Side-chain replacements in a nanobody directed at a bacterial endonuclease

Target endonuclease: MSRRRKAPTGHVYLIHFQTRYRHAGHYLGFATDLEQRLDQHRAGRGARLLEVVGGAGIGWKVVRVWAGDRAFERTLKRRKKAPKRLCPICRGDTAYDDVDERGLRPPGMDGCGA

Starting nanobody (VHH): EVQLVESGGGQVETGGSLRLSCQASGSDFSKIDMAWFRQRPGKEREFVATIDYSGDITTYGSSVKGRFTISRDNAKSTVYLQMNSLKPEDTAVYYCYAYYRLRPSWGQGTQVTVSS

Here is the predicted structure of the unmutated complex.
Amino acid sequence: MSRRRKAPTGHVYLIHFQTRYRHAGHYLGFATDLEQRLDQHRAGRGARLLEVVGGAGIGWKVVRVWAGDRAFERTLKRRKKAPKRLCPICRGDTAYDDVDERGLRPPGMDGCGA
Amino acid sequence: EVQLVESGGGQVETGGSLRLSCQASGSDFSKIDMAWFRQRPGKEREFVATIDYSGDITTYGSSVKGRFTISRDNAKSTVYLQMNSLKPEDTAVYYCYAYYRLRPSWGQGTQVTVSS
């Protein structure tokens, strides 16, 4: 097929809430431009759950990132208790306060489109 | 900090196979999710495959699914890409890629050339 398009380069990311909002402790998302997507979340946009979590005064951090596409996001979401089982905080691998988001960069996205 | 070094590239005929390796150092490999990307001539880097740190969760780009297999050996701090049924369209520089402590790291790349 001469017009078949490759799935765009993207990231699946896991957010851990500092405290639970109702039953939710995590958010699992997908973005083709991770920095832009996270800026949307920090502004209270792009995800209803993160909007209400922020409105409740609950902090959150990105704690894990994978290279992948939307099919990979669906694969991770289908696993029972997936966000908790995938989360390095909940697994005891790192402490929430030790997570440093300043190092976060989207892979392969140096410069727009380059 | 994670340092990644790819190897195993080379020239192979259409229909052939190659196995790429990526050796990781400078970190706890057993906690690092790994991926392969490739850059075809004149194209942007594109996703090839991802494997989580346990080795249980994998995914593939649509153009390679069914032909390529990603795997890892945590005892050797190495991730592999088995490439079967190679086509000229698979000609590219292949890059190993990882996140560690939320910092991305890239290998230097290894050239794969598939001749018709």
């Amino acid at each position: 097929m001469s017009r078949r398009r490759k799935a765009p380069t993207g990231h699946v990311y896991l957010i851990h809430f500092q405290t639970r909002y109702r039953h939710a402790g995590h958010y699992l998302g997908f973005a083709t431009d991770l920095e832009q997507r996270l800026d949307q979340h920090r502004a209270g946009r792009g995800a209803r759950l993160l909007e209400v979590v922020g409105g409740a005064g609950i902090g959150w951090k990105v704690v894990r990132v994978w290279a992948g596409d939307r099919a990979f996001e669906r694969t991770l979401k289908r696993r029972k208790k997936a966000p908790k089982r995938l989360c390095p905080i909940c697994r005891g691998d790192t402490a929430y306060d030790d997570v440093d988001e300043r190092g976060l960069r989207p892979p392969g996205m140096d410069g727009c489109g380059a | 900090e994670v340092q990644l070094v790819e190897s195993g590239g080379g020239q192979v005929e259409t229909g052939g196979s190659l196995r790429l390796s990526c050796q990781a150092s400078g970190s706890d490999f057993s906690k690092i999710d790994m991926a392969w990307f490739r850059q075809r001539p004149g194209k942007e880097r594109e996703f090839v495959a991802t494997i989580d740190y346990s080795g249980d969760i994998t995914t593939y780009g649509s153009s390679v699914k069914g032909r390529f297999t990603i795997s890892r050996d945590n005892a050797k701090s190495t991730v592999y890409l088995q490439m079967n049924s190679l086509k000229p369209e698979d000609t590219a520089v292949y890059y190993c890629y990882a996140y560690y402590r939320l910092r991305p790291s890239w290998g230097q790349g290894t050239q794969v050339t598939v001749s018709s």

The site centers on a target strand running from V62 to A67, with helical residues such as F72, L76 and R91 nearby. From the nanobody, D33 in CDR1 forms a salt bridge with target R64, CDR2 reaches target A67, F72 and R91, and CDR3 lies against target V65 and L104. Framework residues F37 and F47 contact target T9, A67 and G68.

All structures and binding changes here are computed predictions, unconfirmed by measurement. Numbering is sequential along each chain, not by an antibody scheme. Replacements are always in the nanobody, and each variant is built on and compared with the running best.

Variant 1. D52G+Y53N comes out ahead in the prediction and becomes the running best. In CDR2, Y53 packed against target R64 and R91 and hydrogen-bonded to R91; the smaller N53 hydrogen-bonds to R64 instead. Position 52 only grazes the target in either form. Nanobody T50 gains packing on target W66, while D33 loses its hydrogen bond to that residue. Less bulk may let the loop settle, but neither replacement can be credited alone.

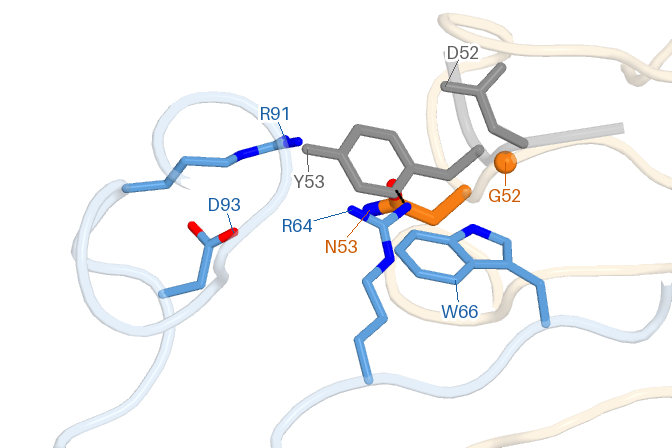
D52G+Y53N near target R64, W66 and R91, with old side chains in gray, new ones in orange and target residues in blue. Only one of the repeated predictions is pictured each time, with dashes for its possible hydrogen bonds; the discussion ignores those that don't recur across predictions.

Variant 2. G52D+L102F is inferior by the score. The restored aspartate hardly reaches target W66. In CDR3, F102 keeps leucine's contact with target L104 but exchanges E101 for D100 and G103. Nanobody F47 and R103 lose packing on target A67 and G103, respectively, suggesting that one or both larger side chains disturb the fit.

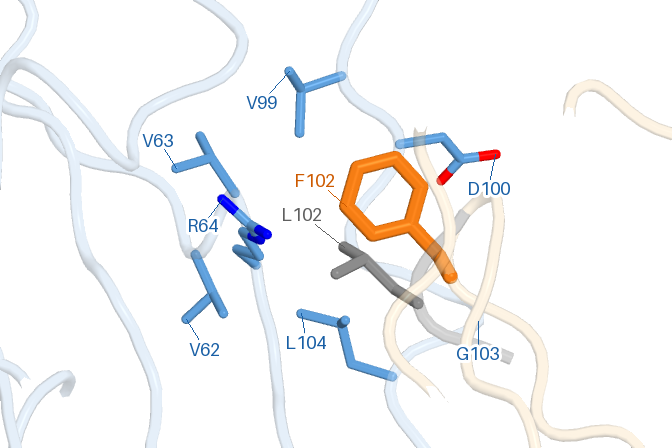
L102F with target V62, D100, G103 and L104.

Variant 3. D33E is superior by the score and is carried forward. Glutamate keeps the salt bridge to target R64 and the packing on W66. Nanobody D56 gains its own bridge to R64, while framework E46 loses one to target K6. The extra methylene may give the reach that lets both acids engage the same arginine.

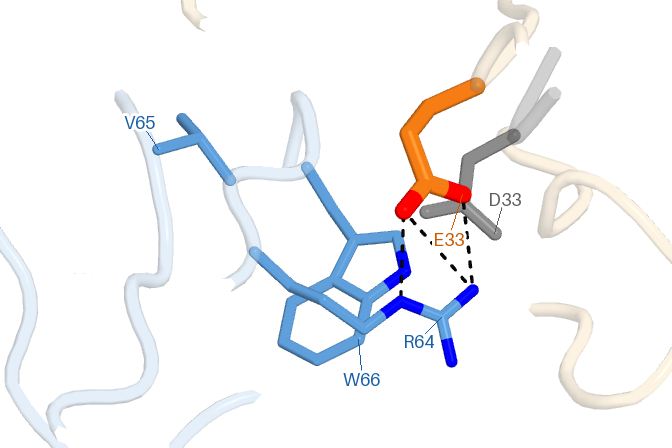
D33E with target R64, V65 and W66.

Variant 4. D56R+L102A comes out far behind in the prediction, with no reliable binding arrangement. D56 in CDR2 bridged target R64 and R91, so arginine here would turn attraction into repulsion. Alanine also removes most of the side chain that packed on target G103 and L104. Either change could be responsible.

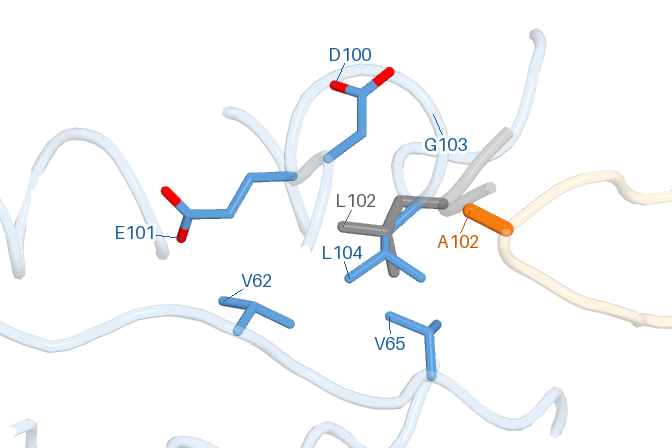
L102A with target V62, V65, G103 and L104.

Variant 5. Y97R+R103Y is far inferior by the score, and the nanobody cannot be placed with confidence. In CDR3, Y97 hydrogen-bonded to target H11 and packed on A67, whereas R103 had no stable contact. Exchanging the tyrosine ring for a flexible cation is the likelier cause, although the pair does not isolate it.

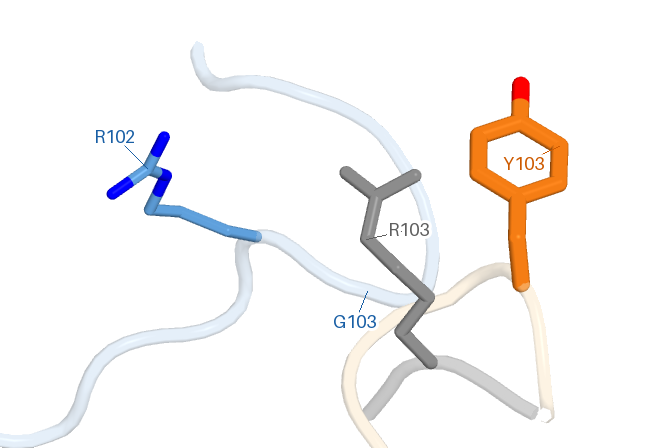
R103Y, overlaid on the earlier design's pose, with target R102 and G103.

Variant 6. Y99I is about level by the score, so the running best stands. Tyrosine at this CDR3 position packed on target H11 and V65; isoleucine packs on V65 and W66. Nanobody R101 gains a salt bridge to target D98, and I57 loses contact with target L86. One hydrophobic contact appears to substitute for another.

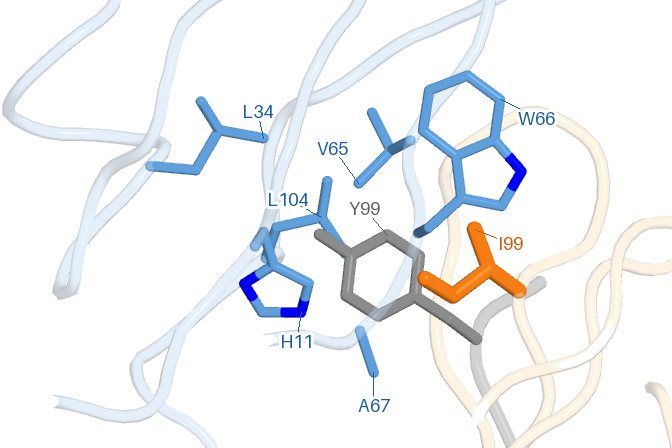
Y99I with target H11, V65 and W66.

Variant 7. With T50R, the design falls far behind in the prediction. Threonine in CDR2 packed on target W66 and hydrogen-bonded to the A67 backbone. Arginine keeps a bond to that backbone but packs on F72, and the nanobody shifts. Its F47 leaves target A67 and G68, while its W106 meets target P8. The long, charged side chain probably does not fit this close to the strand.

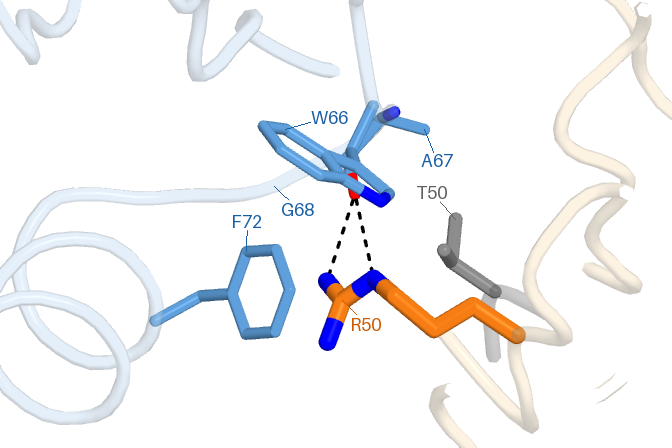
T50R with target W66, A67, G68 and F72.

Variant 8. T50S+Y99E is far inferior by the score and yields no dependable model of the complex. Serine retains a hydroxyl but lacks the methyl group that may help T50 pack on target W66. Glutamate brings a charge to where tyrosine lay against target H11 and V65, a plausible cost beside a nonpolar side chain.

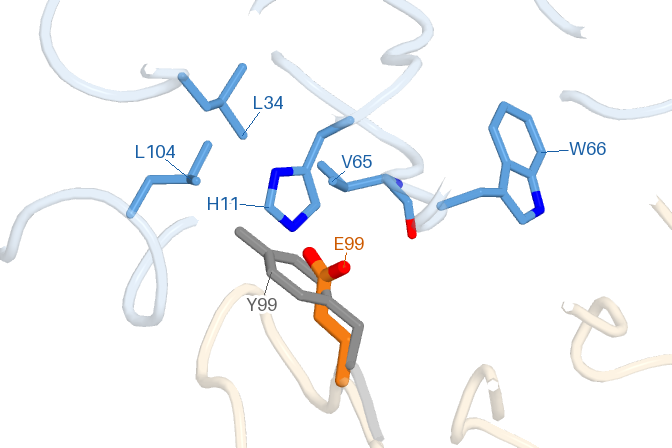
Y99E, overlaid on the earlier design's pose, with target H11, V65 and W66.

Variant 9. E33S+R101S comes out far behind in the prediction, its placement on the target uncertain. Serine cannot reproduce the salt bridge from E33 to target R64 and offers little surface to W66. R101 in CDR3 only brushed target E101 and G103, so loss of the acid is the more probable explanation.

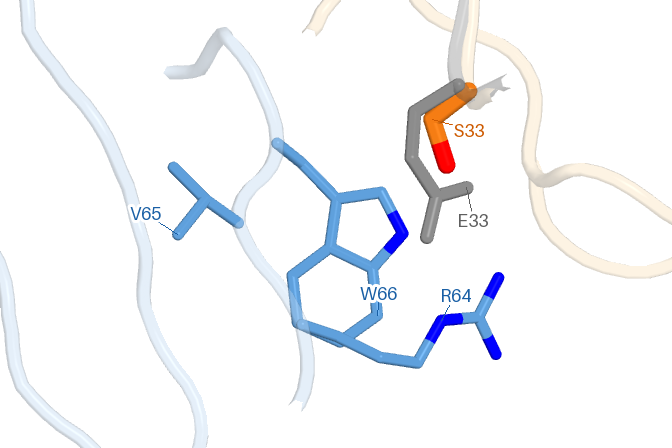
E33S, overlaid on the earlier design's pose, with target R64, V65 and W66.

Variant 10. By the score, G52V+P104G is far inferior. Valine packs on target W66 and F72, where glycine made only glancing contact with R64 and W66. G104 in CDR3 brushes target R105 and P107, where proline had no lasting contact. The nanobody shifts: its CDR2 gains contacts with target F72 and R79, but its F37, F47 and T50 lose target T9, A67 and W66, respectively. Valine may wedge the surfaces apart, and removing proline may loosen CDR3.

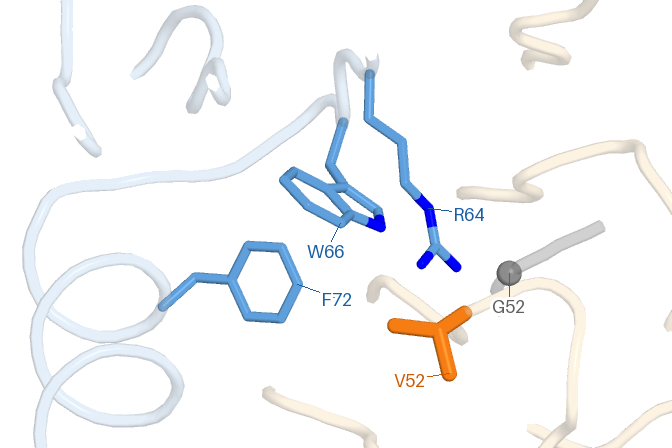
G52V with target R64, W66 and F72.

Variant 11. I57V comes out about even in the prediction and is not retained. Isoleucine in CDR2 packed on target W66, F72, L76 and L86; valine keeps F72 and L86. This hydrophobic patch apparently tolerates a slightly shorter branched side chain.

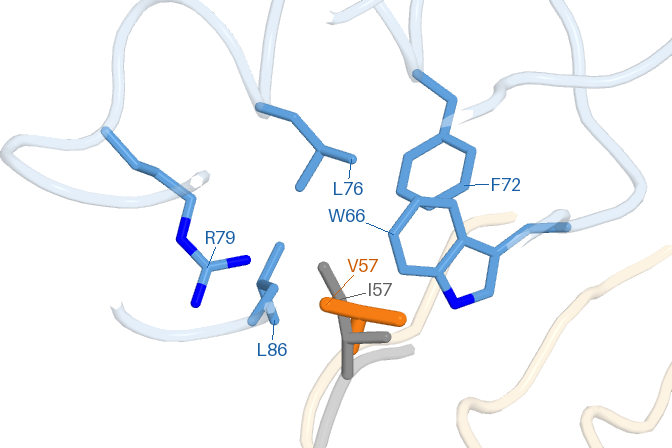
I57V with target W66, F72, L76 and L86.

Variant 12. T50I+R101Q is far inferior by the score, and no trustworthy pose emerges. Isoleucine lacks the hydroxyl with which T50 can bond to the backbone of target A67, and it adds bulk beside W66. Since R101 made only marginal contact, position 50 is the stronger suspect.

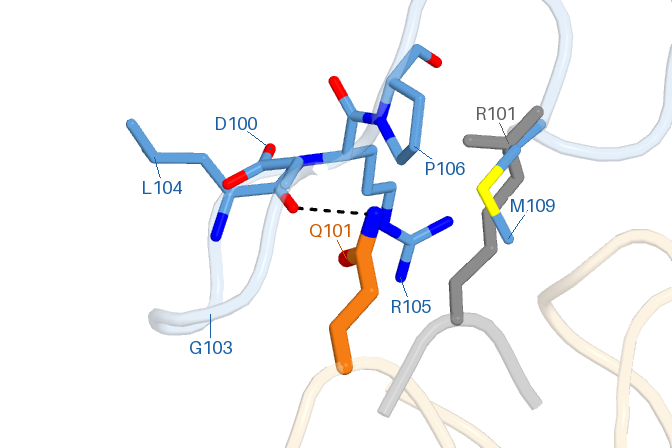
R101Q with target D100, G103 and L104.

Variant 13. The prediction puts G52R+P104E far behind, with the binding mode unresolved. Arginine would bring bulk and positive charge next to target R64 and W66, which glycine scarcely touched. P104 had no stable contact, but replacing it could alter the shape of CDR3.

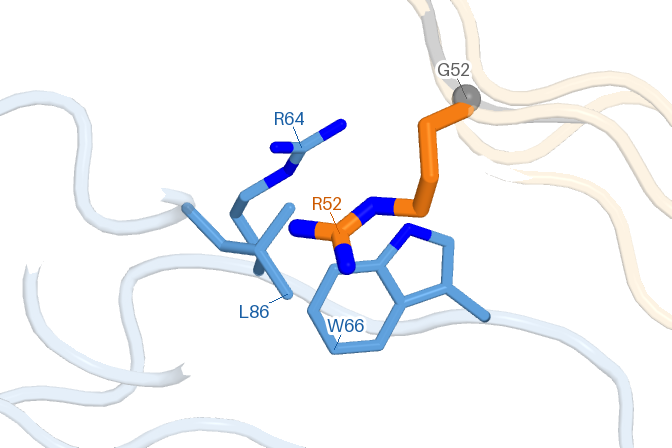
G52R, overlaid on the earlier design's pose, with target R64, W66 and L86.

Variant 14. T50V+Y99W comes out far behind in the prediction and has no convincing placement. Valine matches threonine's shape, but its side chain cannot hydrogen-bond to the backbone of target A67. Tryptophan may also be too large for the space tyrosine occupied beside target H11 and V65. The two effects cannot be separated.

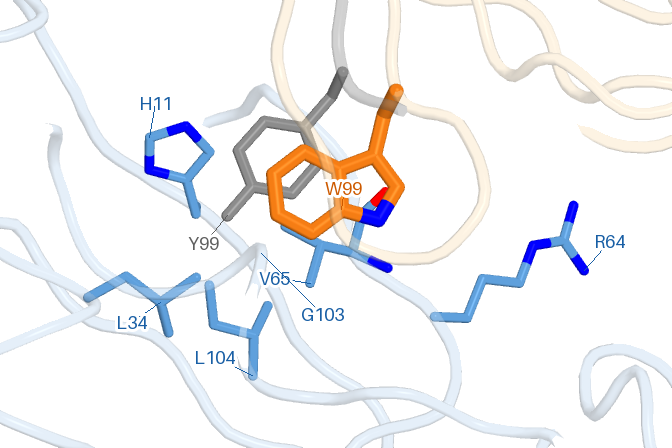
Y99W with target H11, V65 and L104.

Variant 15. D56P+Y99F is far inferior by the score, leaving the complex poorly defined. Proline removes the acid that bridged target R64 and R91 and constrains the CDR2 backbone. Phenylalanine preserves the ring that packed on target H11 and V65, so the proline is the likelier cause.

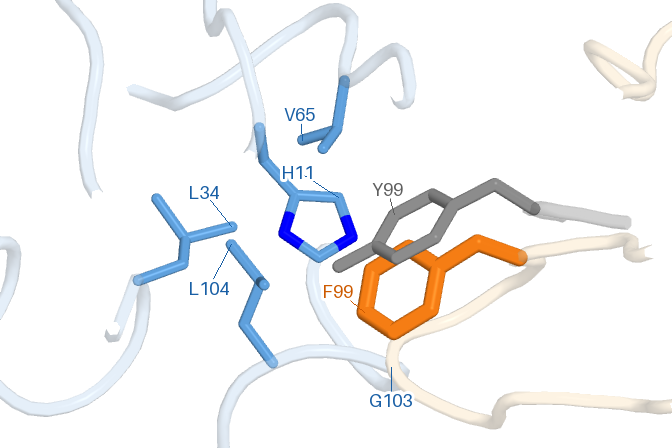
Y99F, overlaid on the earlier design's pose, with target H11, V65 and L104.

Variant 16. I57W+Y97G lands far behind in the prediction, without a credible docked structure. Tryptophan may overfill the space isoleucine held among target W66, F72, L76 and L86. Glycine removes both the hydrogen bond to target H11 and the packing on A67. Either could disrupt the interface.

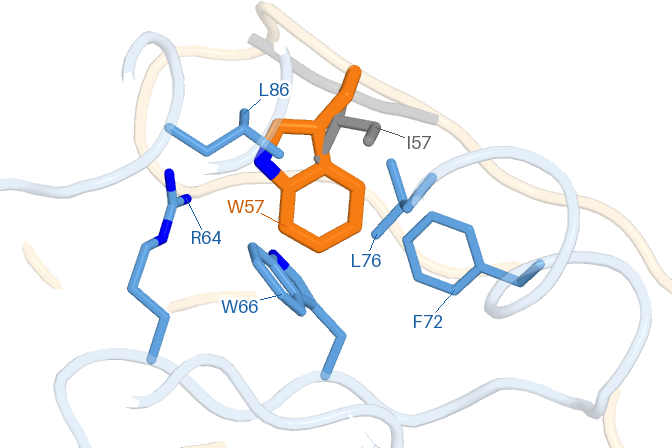
I57W, overlaid on the earlier design's pose, with target W66, F72, L76 and L86.

Variant 17. T58I+Y99I is superior by the score and becomes the running best. I99 again exchanges target H11 for W66 while keeping V65, and nanobody L102 gains packing on target R64. Y99I alone was neutral, which points to T58I or to the combination. Position 58 in CDR2 has no stable target contact before or after, so the contacts do not explain its role.

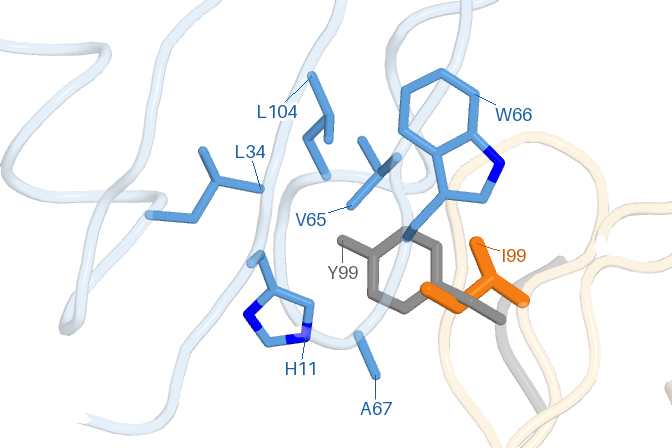
Y99I with target H11, V65, W66 and A67.

Variant 18. G52S+R101L comes out behind in the prediction. Serine, like glycine, only skims target R64 and W66, and leucine gives up the faint contact of R101 with target D100 and G103. Nanobody D56 loses its salt bridges to target R64 and R91, and L102 loses target G103. Even a small side chain at 52 may reshape CDR2, though R101L could contribute.

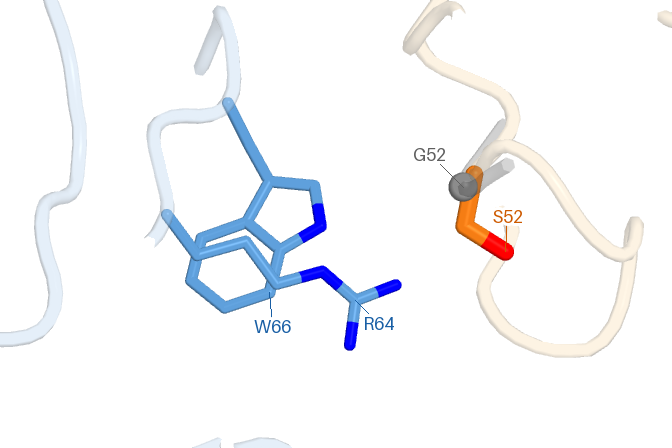
G52S with target R64 and W66.

Variant 19. G52L is inferior by the score. Leucine packs on target W66 and F72, but nanobody T50 loses W66, and D56 loses its bridges to target R64 and R91. This single replacement suggests that filling the space at 52 displaces more valuable neighboring contacts.

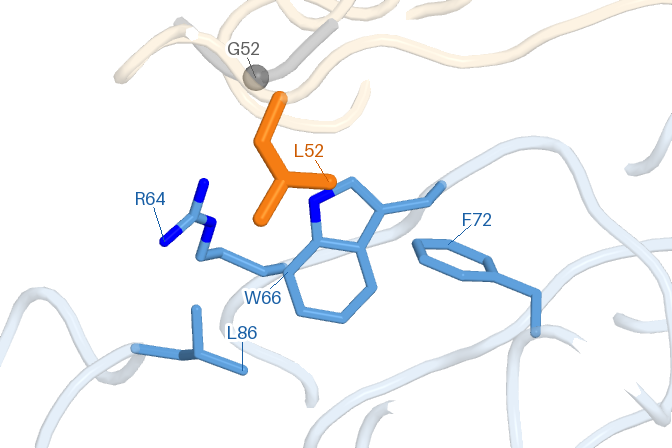
G52L with target R64, W66, F72 and L86.

The overall best is variant 17, which carries D33E+D52G+Y53N+T58I+Y99I. It comes out far ahead of the starting design in the prediction, and its interface is modelled with confidence.

Final nanobody: EVQLVESGGGQVETGGSLRLSCQASGSDFSKIEMAWFRQRPGKEREFVATIGNSGDIITYGSSVKGRFTISRDNAKSTVYLQMNSLKPEDTAVYYCYAIYRLRPSWGQGTQVTVSS

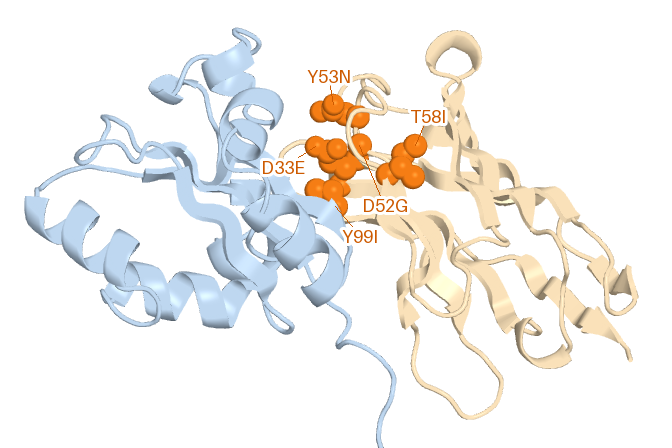
The final complex, with the target in pale blue, the nanobody in pale orange and side chains that differ from the start as orange spheres.

The predictions favor a binder that surrounds target R64 with acidic and polar groups: glutamate in preference to aspartate at 33, asparagine at 53, and aspartate at 56, which also bridges target R91. They favor threonine at 50, small enough to pack on target W66 while bonding to the A67 backbone, and glycine at 52, which appears to leave CDR2 room to settle.

Around this center, the favored side chains are mostly hydrophobic and moderate in size. Isoleucine or valine at 57 suits the target patch around F72 and L86, isoleucine or tyrosine at 99 covers target V65, and leucine at 102 lies against target L104. Nanobody Y97 provides a ring for target A67 and a hydrogen bond to H11, supported by framework F37 and F47. Isoleucine at 58 is favored alongside I99, for reasons that remain unclear.

The predictions disfavor arginine at 50 and leucine at 52, even though each makes new contacts. With less certainty, because the evidence comes from paired replacements, they also disfavor other substitutions at those positions, loss of the acid at 33 or 56, positive charge near target R64, removal of the tyrosine at 97, and a charge or tryptophan at 99.